The target was an addiction module HigA family antidote from Bacteroidota.

Target sequence: MKRQMRNIHPGEILREEVIYANEISVTDAAEMLGISRQSLNKIIHEKSDITPEMSFRIAKVFGGTADIWANMQTKFNLQLAAEKTRELNLKPFDYKHSA

Starting antibody Fv, with the heavy chain (HC) and light chain (LC) each numbered sequentially: VH: QVQLVQSGAEVKKPGASVKVSCKAFGYTSTNQLTHWVRQAPGQGLEWVGWIFSLDDVTRYAQKFQGRVTMTRDTSISTAYMELSRLRSDDTAVYYCARRNFGLFAPKERYWGQGTMVTVSS VL: DIQMTQSPSSVSASVGDRVTIACQASQSISSYLNWYQQRPGKAPQLLIYKASKLQSGVPSRFSGSGSGTDFTLTINSLQPEDFATYYCQQSYGSGRTFGGGTKLEIK

Co-folded model of the target and the binder:
Amino acid sequence: MKRQMRNIHPGEILREEVIYANEISVTDAAEMLGISRQSLNKIIHEKSDITPEMSFRIAKVFGGTADIWANMQTKFNLQLAAEKTRELNLKPFDYKHSA
Amino acid sequence: QVQLVQSGAEVKKPGASVKVSCKAFGYTSTNQLTHWVRQAPGQGLEWVGWIFSLDDVTRYAQKFQGRVTMTRDTSISTAYMELSRLRSDDTAVYYCARRNFGLFAPKERYWGQGTMVTVSS
Amino acid sequence: DIQMTQSPSSVSASVGDRVTIACQASQSISSYLNWYQQRPGKAPQLLIYKASKLQSGVPSRFSGSGSGTDFTLTINSLQPEDFATYYCQQSYGSGRTFGGGTKLEIK
């Protein structure tokens, strides 16, 4: 089955569905999160991951749970890694013959 | 239902300060921005600023920078706006307004009933 | 602060008419524009957010359009309860600048 699913960085969700949709500027959001505007810009433009610590900050200020934010980042990173590893010819280890 | 109830009307002399309160009823646990908007008699709406319910992050319109202070007391679900060095052209109805804040928050906005502040000699 | 210019400042119309109100921003605000209705003696009420999205409970005779710098509120088949003042408001920047308002009067 062919599906065209975008790999969505959680920074896009934070930018579009949280910051802009709640009618605040990036500068406002950075101050609410207790970080620099430059640091927040990197996240929302997908140049930095949402770390576990940042997941808790975002959840406390904007809602959701830290798990939701962290899992979105992990899913994005796993999808990138899956795309990269598809080109490798890795073979499973045969445990039946190792003993 | 959320209701916003503001403090009563105030009459002040030029140079004085006024502090208007805005108490929320209905629920208090959601992070919110409280906006303050004023309207002089017969005039349009003018945004004064906002304060975030979780901490002391504020934004003020340039025209009020240095004269306005917004604070909050989350234990009683109340936001405050204090305007100092009052002038006669500060005479207006002052409204508070809140919006639910969050990832899937409804787009509803709630307005207080308004507080008339009259500045006269 | 982003300046909002609203026109006309007032309009007289009859019940059943179609009325159009314009709002212009001093710089691009994408689609981050709200429309408010204020009836005499009452607090403002949100009609339209994000340029074209109807707030819950708002009649479908209200519509909004535009993006960038030029925006329009349209009221189709004007009703007596639509007699009010209408304000646009930008929500793009840190501030929340309002237009000067359009007073809608019934002939």

All structures and binding outcomes here were predicted by a computational model, and none was measured.

## Candidate 1: HC positions 31 and 109

HC N31W + HC R109K was predicted to bind far worse than the starting design, which served as the first reference. HC Asn31 in CDR-H1 had hydrogen-bonded to the backbone of target Lys60 and Val61, while HC Arg109 in CDR-H3 had formed a salt bridge with target Glu23. The candidate could not be placed reliably, so its contacts were unknown. Tryptophan probably could not mimic the small amide, and lysine kept arginine's charge without its hydrogen-bonding geometry.

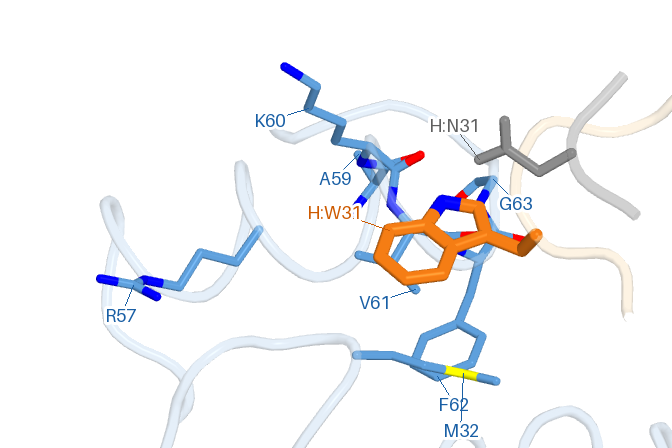
HC N31W is overlaid on the reference pose near target Lys60 and Val61, with the old side chain gray, the new one orange and target residues blue. Only one of the repeated predictions is pictured each time, with dashes for its possible hydrogen bonds; some don't hold up in repeat predictions, and the text doesn't count them.

## Candidate 2: HC position 103 and LC position 93

With HC L103I + LC G93D, the modelled interaction got weaker. HC Leu103 in CDR-H3 had rested against target Trp69 and shared a backbone hydrogen bond with target Phe62, whereas LC Gly93 in CDR-L3 had only grazed target Ser25. No dependable structure emerged. Isoleucine's branch near the backbone may have disturbed one loop, or aspartate's charge and lower flexibility the other.

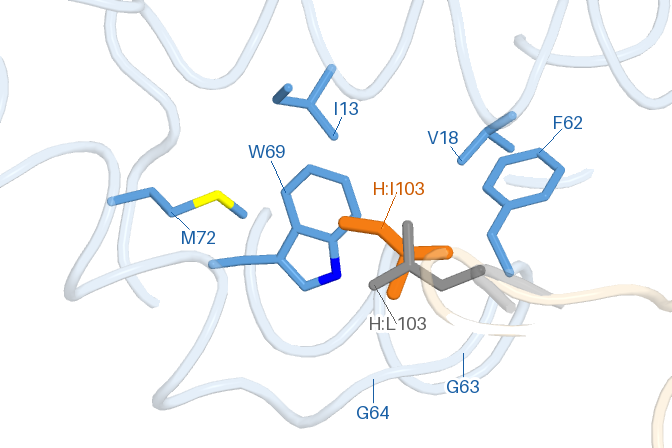
HC L103I is shown with target Val18, Phe62 and Trp69.

## Candidate 3: HC positions 57 and 107

HC V57Y + HC K107I was far inferior by the score. HC Val57 in CDR-H2 had lain against target Glu31, and HC Lys107 in CDR-H3 had just reached target Ala21. The new binding mode was uncertain, and these modest contacts did not explain so large a decline.

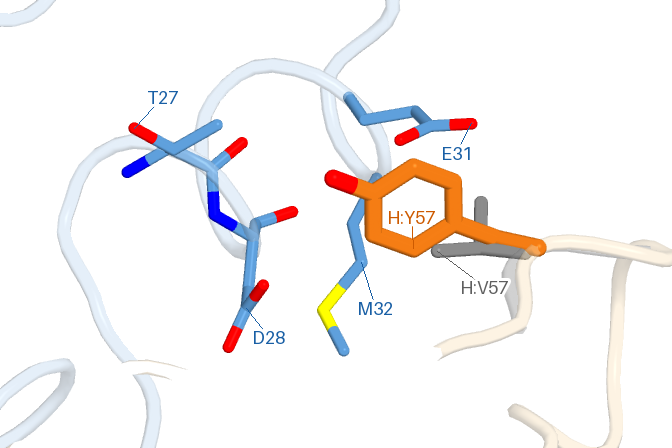
HC V57Y is overlaid on the reference pose beside target Glu31 and Met32.

## Candidate 4: LC positions 91 and 94

LC S91M + LC S94G gave a poorer predicted binder. Both CDR-L3 serines had made only glancing contact, LC Ser91 with target Glu23 and LC Ser94 with target Ser25 and Asp28. Methionine may have crowded the glutamate, or glycine loosened the loop, but there was no trustworthy pose to check.

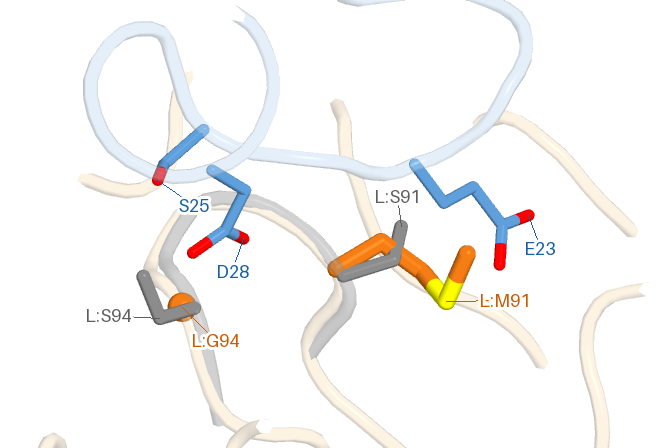
LC S91M + LC S94G is overlaid on the reference pose near target Glu23, Ser25 and Asp28.

## Candidate 5: HC positions 59 and 101

HC R59Q + HC F101H made the modelled interaction much weaker. HC Arg59 in CDR-H2 had formed salt bridges with target Asp28 and Glu31, and HC Phe101 in CDR-H3 had nestled among target Asn22, Ile24 and Phe62. Although the new contacts were unresolved, either swap was a plausible cause: one removed a complementary charge, and the other put a polar ring against a largely hydrophobic patch.

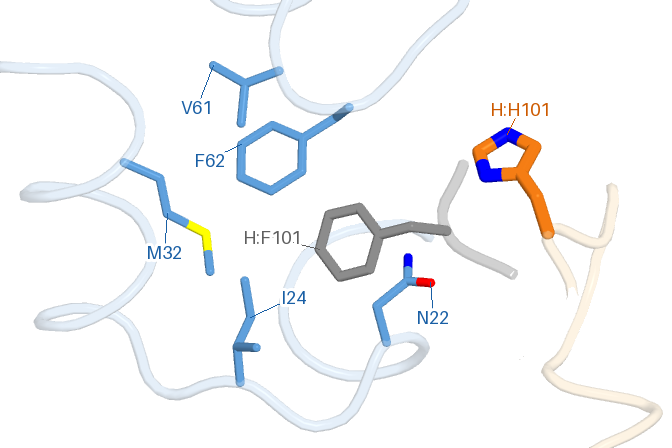
HC F101H is overlaid on the reference pose among target Asn22, Ile24 and Phe62.

## Candidate 6: HC positions 31 and 52

The pair HC N31Y + HC F52I was predicted to bind worse. It again replaced the hydrogen-bonding amide of HC Asn31 with a ring, and it also shrank HC Phe52 in CDR-H2, which had covered target Met32 and Val61. The model found no convincing arrangement. Isoleucine stayed hydrophobic but perhaps lacked the breadth to span both residues.

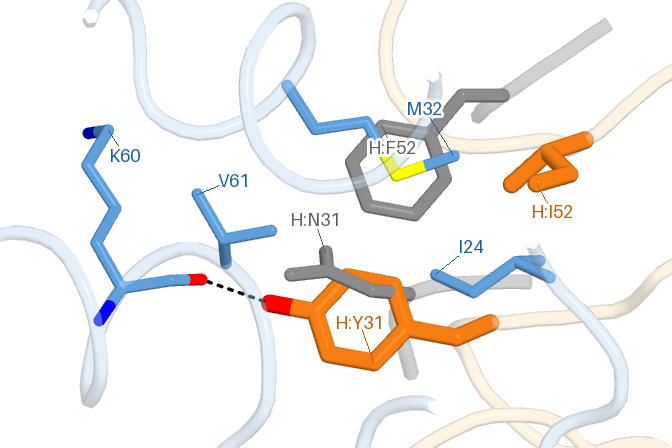
HC N31Y + HC F52I is shown with target Met32, Lys60 and Val61.

## Candidate 7: HC position 99 and LC position 32

HC R99I + LC Y32F produced a much poorer predicted binder. HC Arg99 in CDR-H3 had hydrogen-bonded to the target's Ala21 backbone, touched its Asn22 and formed a salt bridge with its Glu23. LC Tyr32 in CDR-L1 had leaned on target Tyr20. The new pose was doubtful, but the arginine seemed the likelier loss, since phenylalanine retained a ring while isoleucine offered no polar group.

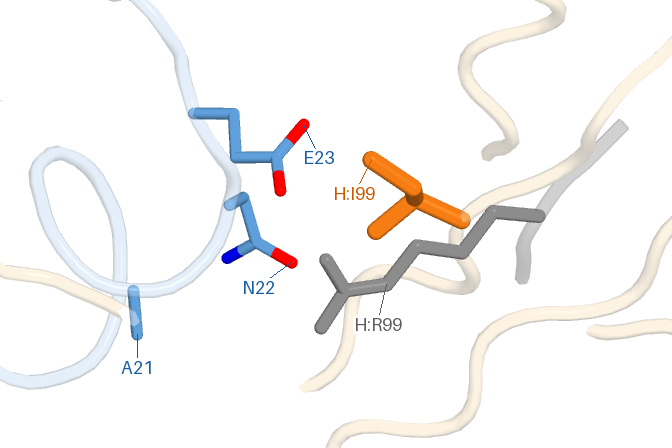
HC R99I is shown beside target Ala21, Asn22 and Glu23.

## Candidate 8: HC positions 52 and 103

By the score, HC F52M + HC L103T was far inferior. Flexible methionine replaced the ring that had met target Met32 and Val61, and small, polar threonine replaced the leucine next to target Trp69. Poorer hydrophobic packing at either site was a reasonable inference, though the complex could not be modelled with confidence.

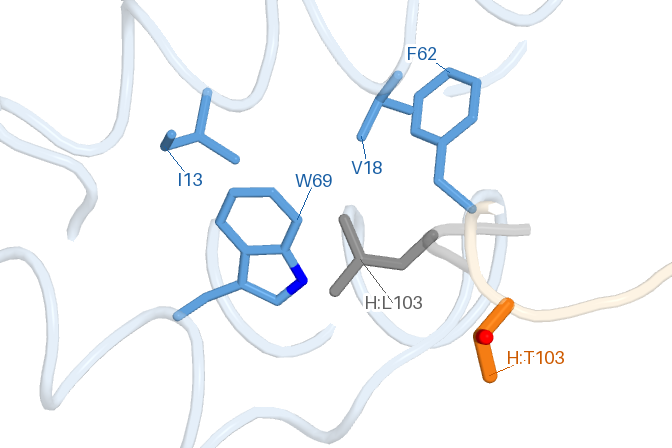
HC L103T is overlaid on the reference pose near target Phe62 and Trp69.

## Candidate 9: HC positions 52 and 103 again

HC F52V + HC L103F weakened the modelled interaction. Its placement was also uncertain. Valine may have been too short to cover target Met32 and Val61, or phenylalanine awkwardly shaped beside target Trp69. Every replacement at these positions had accompanied a decline, suggesting that shape mattered as well as hydrophobicity, although none was tested alone.

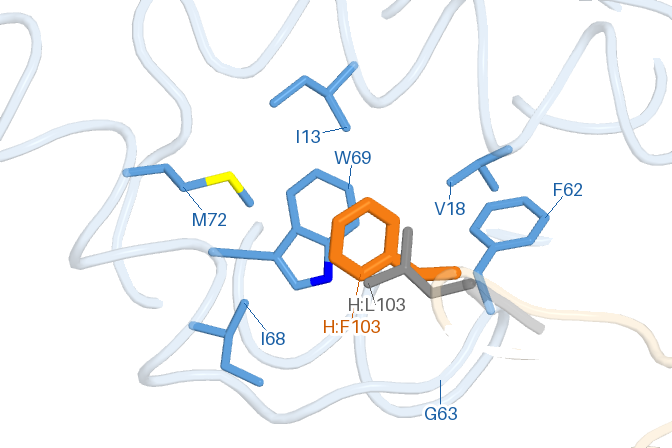
HC L103F is shown with target Phe62, Ile68 and Trp69.

## Candidate 10: HC position 101 and LC position 96

HC F101L + LC R96Y was predicted to bind better and became the reference. In CDR-L3, LC Arg96 had hydrogen-bonded to the backbone of target Glu23. Tyrosine instead lay along target Ile24, Ser25 and Asp28, hydrogen-bonding to the last two and to the serine's backbone. HC Leu101 kept contact with target Asn22 and Phe62 but gave up Ile24.

Elsewhere, HC Trp50 gained a hydrogen bond to target Asp28, HC Phe104 met target Ile68, and LC Tyr32 reached target Val26. The new tyrosine's ring and hydroxyl seemed well suited to a partly polar surface, but the paired swaps could not be credited separately.

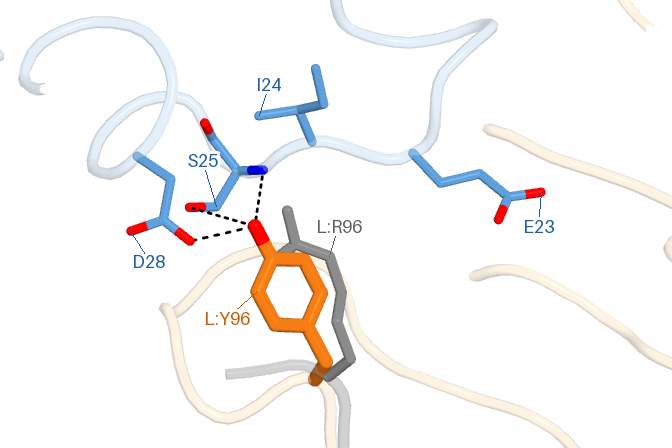
LC R96Y is shown near target Ile24, Ser25 and Asp28, with the earlier binder overlaid on the new pose.

## Candidate 11: HC position 109 and LC position 96

HC R109V + LC Y96P was inferior to the new reference by the score. HC Val109 merely brushed target Glu23, where arginine had formed a salt bridge, and LC Pro96 made no lasting contact in place of the tyrosine's network. Packing of HC Phe104 against target Ile68 and LC Tyr49 against target Tyr20 also disappeared. Renewed contact between HC Val57 and target Glu31 apparently did not compensate.

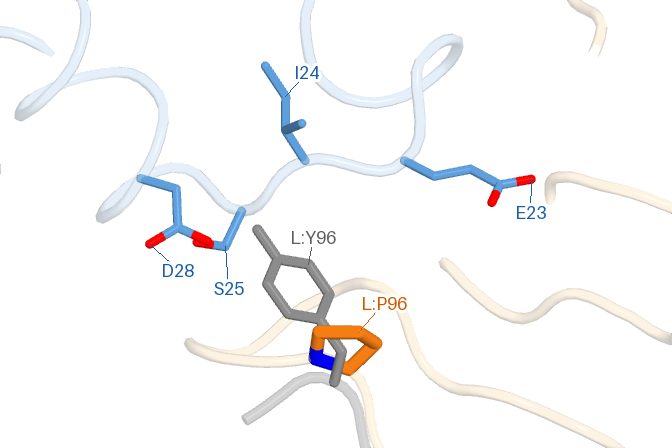
LC Y96P is shown with target Ile24, Ser25 and Asp28.

## Candidate 12: HC position 57

With HC V57L alone, the modelled interaction got much stronger, and the swap was carried forward. Valine had scarcely reached target Glu31 in the reference, whereas leucine settled against both Glu31 and Met32. The gain belonged to this single CDR-H2 swap. Its extra carbon probably closed a gap, burying nonpolar surface on the methionine and on the glutamate's aliphatic stem.

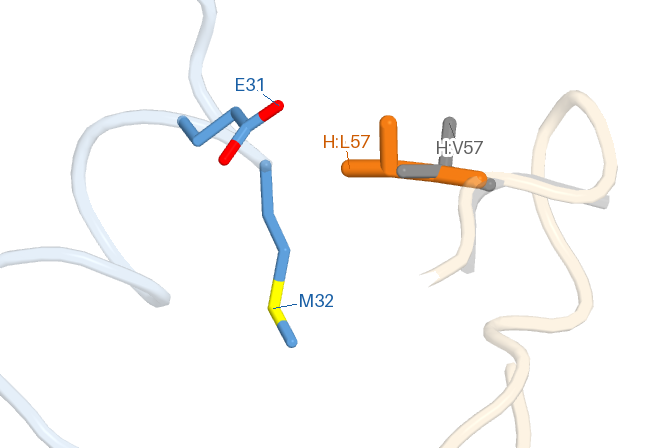
HC V57L is shown beside target Glu31 and Met32.

## Candidate 13: HC position 33 and LC position 92

HC L33Y + LC Y92S was a poorer predicted binder. In CDR-H1, HC Tyr33 preserved leucine's contact with target Met32 and added Ile24. In CDR-L3, LC Ser92 skimmed target Ser25 and Arg37 just as tyrosine had, while LC Tyr96 picked up a hydrogen bond to target Ser25. The contacts, which had actually grown, did not account for the decline.

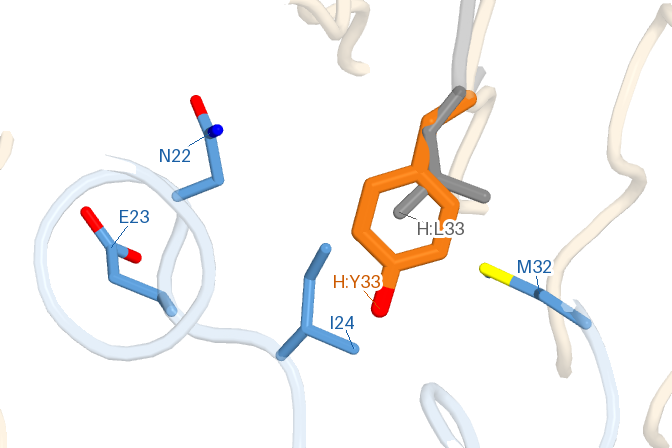
HC L33Y is shown with target Ile24 and Met32.

## Candidate 14: HC positions 99 and 104

The CDR-H3 pair HC R99L + HC F104I was predicted to bind far worse. It removed the arginine that had engaged target Ala21, Asn22 and Glu23, along with the ring that had touched target Ile68, and left no reliable pose. Both candidates with an aliphatic residue at HC position 99 had fallen steeply, which implicated the arginine's polar bonds without isolating them.

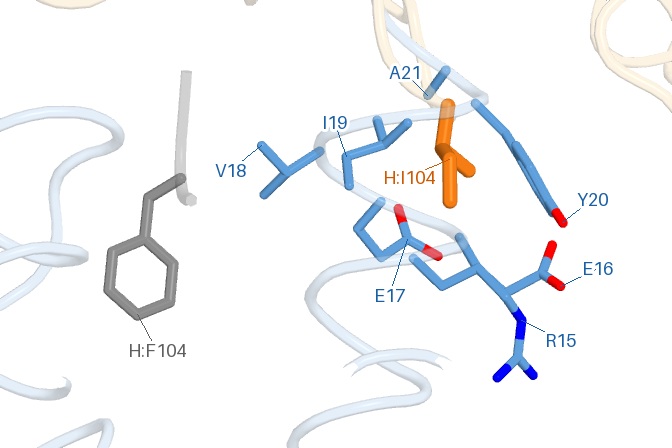
HC F104I is overlaid on the reference pose with target residues Arg15 through Ala21.

## Candidate 15: HC position 102 and LC position 53

HC G102L + LC K53R was superior by the score and replaced the reference. HC Gly102 in CDR-H3 had hardly met target Phe62 and Gly63, but leucine supplied a side chain that pressed against the phenylalanine. In CDR-L2, LC Arg53 maintained lysine's salt bridge with target Glu16.

HC Leu101 also gained contact with target Met32, and HC Leu103 with target Glu17 and Val18. Meanwhile, target Ala21 lost its backbone hydrogen bond from HC Arg99 and its contact with HC Lys107. Broader CDR-H3 packing plausibly outweighed these losses, although the LC swap may have contributed.

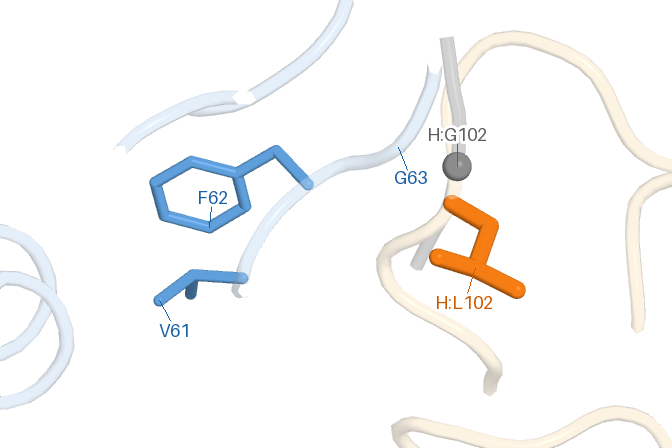
HC G102L is shown beside target Val61, Phe62 and Gly63.

## Candidate 16: HC position 59 and LC position 92

After HC R59Y + LC Y92H, the modelled interaction was weaker. HC Tyr59 only grazed target Asp28, forfeiting arginine's salt bridges with Asp28 and Glu31. LC His92 turned a marginal contact into a hydrogen bond from its backbone to target Arg37. However, HC Phe104 left target Ile68, and LC Tyr36 and Tyr96 lost hydrogen bonds to target Glu23 and Ser25, respectively. As in candidate 5, the missing positive charge was a likely cost.

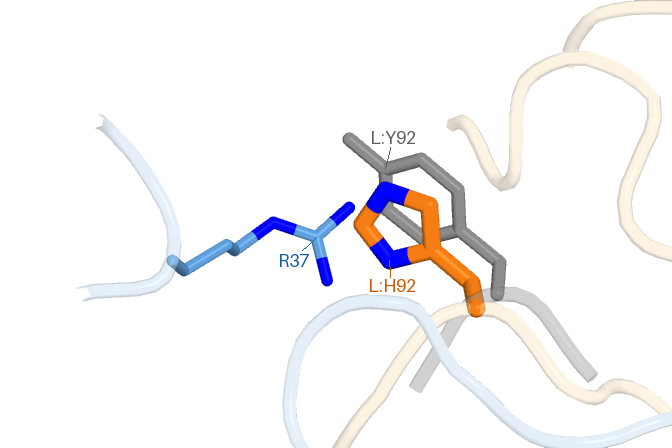
LC Y92H is shown with target Arg37.

## What the predictions favored

Candidate 15 was the best overall and a far better predicted binder than the start. It carried HC V57L + HC F101L + HC G102L + LC K53R + LC R96Y, and its interface was modelled with confidence.

Final sequence: VH: QVQLVQSGAEVKKPGASVKVSCKAFGYTSTNQLTHWVRQAPGQGLEWVGWIFSLDDLTRYAQKFQGRVTMTRDTSISTAYMELSRLRSDDTAVYYCARRNLLLFAPKERYWGQGTMVTVSS VL: DIQMTQSPSSVSASVGDRVTIACQASQSISSYLNWYQQRPGKAPQLLIYKASRLQSGVPSRFSGSGSGTDFTLTINSLQPEDFATYYCQQSYGSGYTFGGGTKLEIK

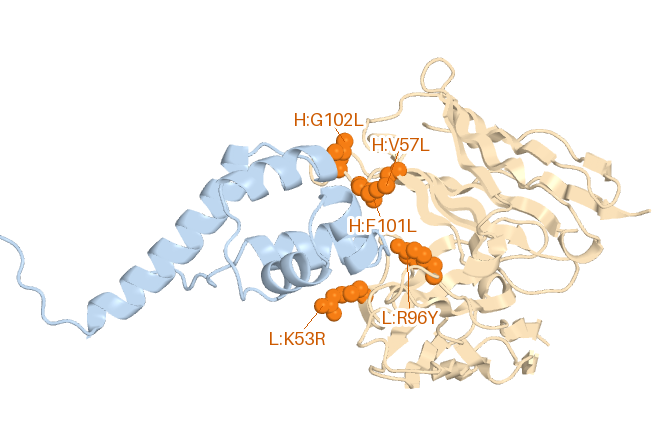
The final complex is shown with the target pale blue, the binder pale orange and the side chains that differ from the start as orange spheres.

The predictions favored positive charge opposite the target's acidic residues: HC Arg99 and Arg109 at Glu23, HC Arg59 at Asp28 and Glu31, and a basic residue at LC position 53 facing Glu16. Neutral hydrogen bonds complemented these, from the small amide of HC Asn31 to the target's Lys60 and Val61 backbone, and from LC Tyr96 to target Ser25 and Asp28.

They also favored closely fitted hydrophobic side chains. Leucine at HC position 57, against target Glu31 and Met32, had the clearest individual support. HC Trp50 and Phe52 provided aromatic cover over target Met32, while leucines at HC positions 101 to 103, followed by Phe104, lined the target surface around Phe62, Ile68 and Trp69.

The changes to avoid, with the caveat that each was tested in a pair, were replacing those HC arginines, putting bulky rings at HC positions 31, 33 or 57, reshaping HC Phe52 or Leu103, making HC position 101 polar, and placing proline at LC position 96.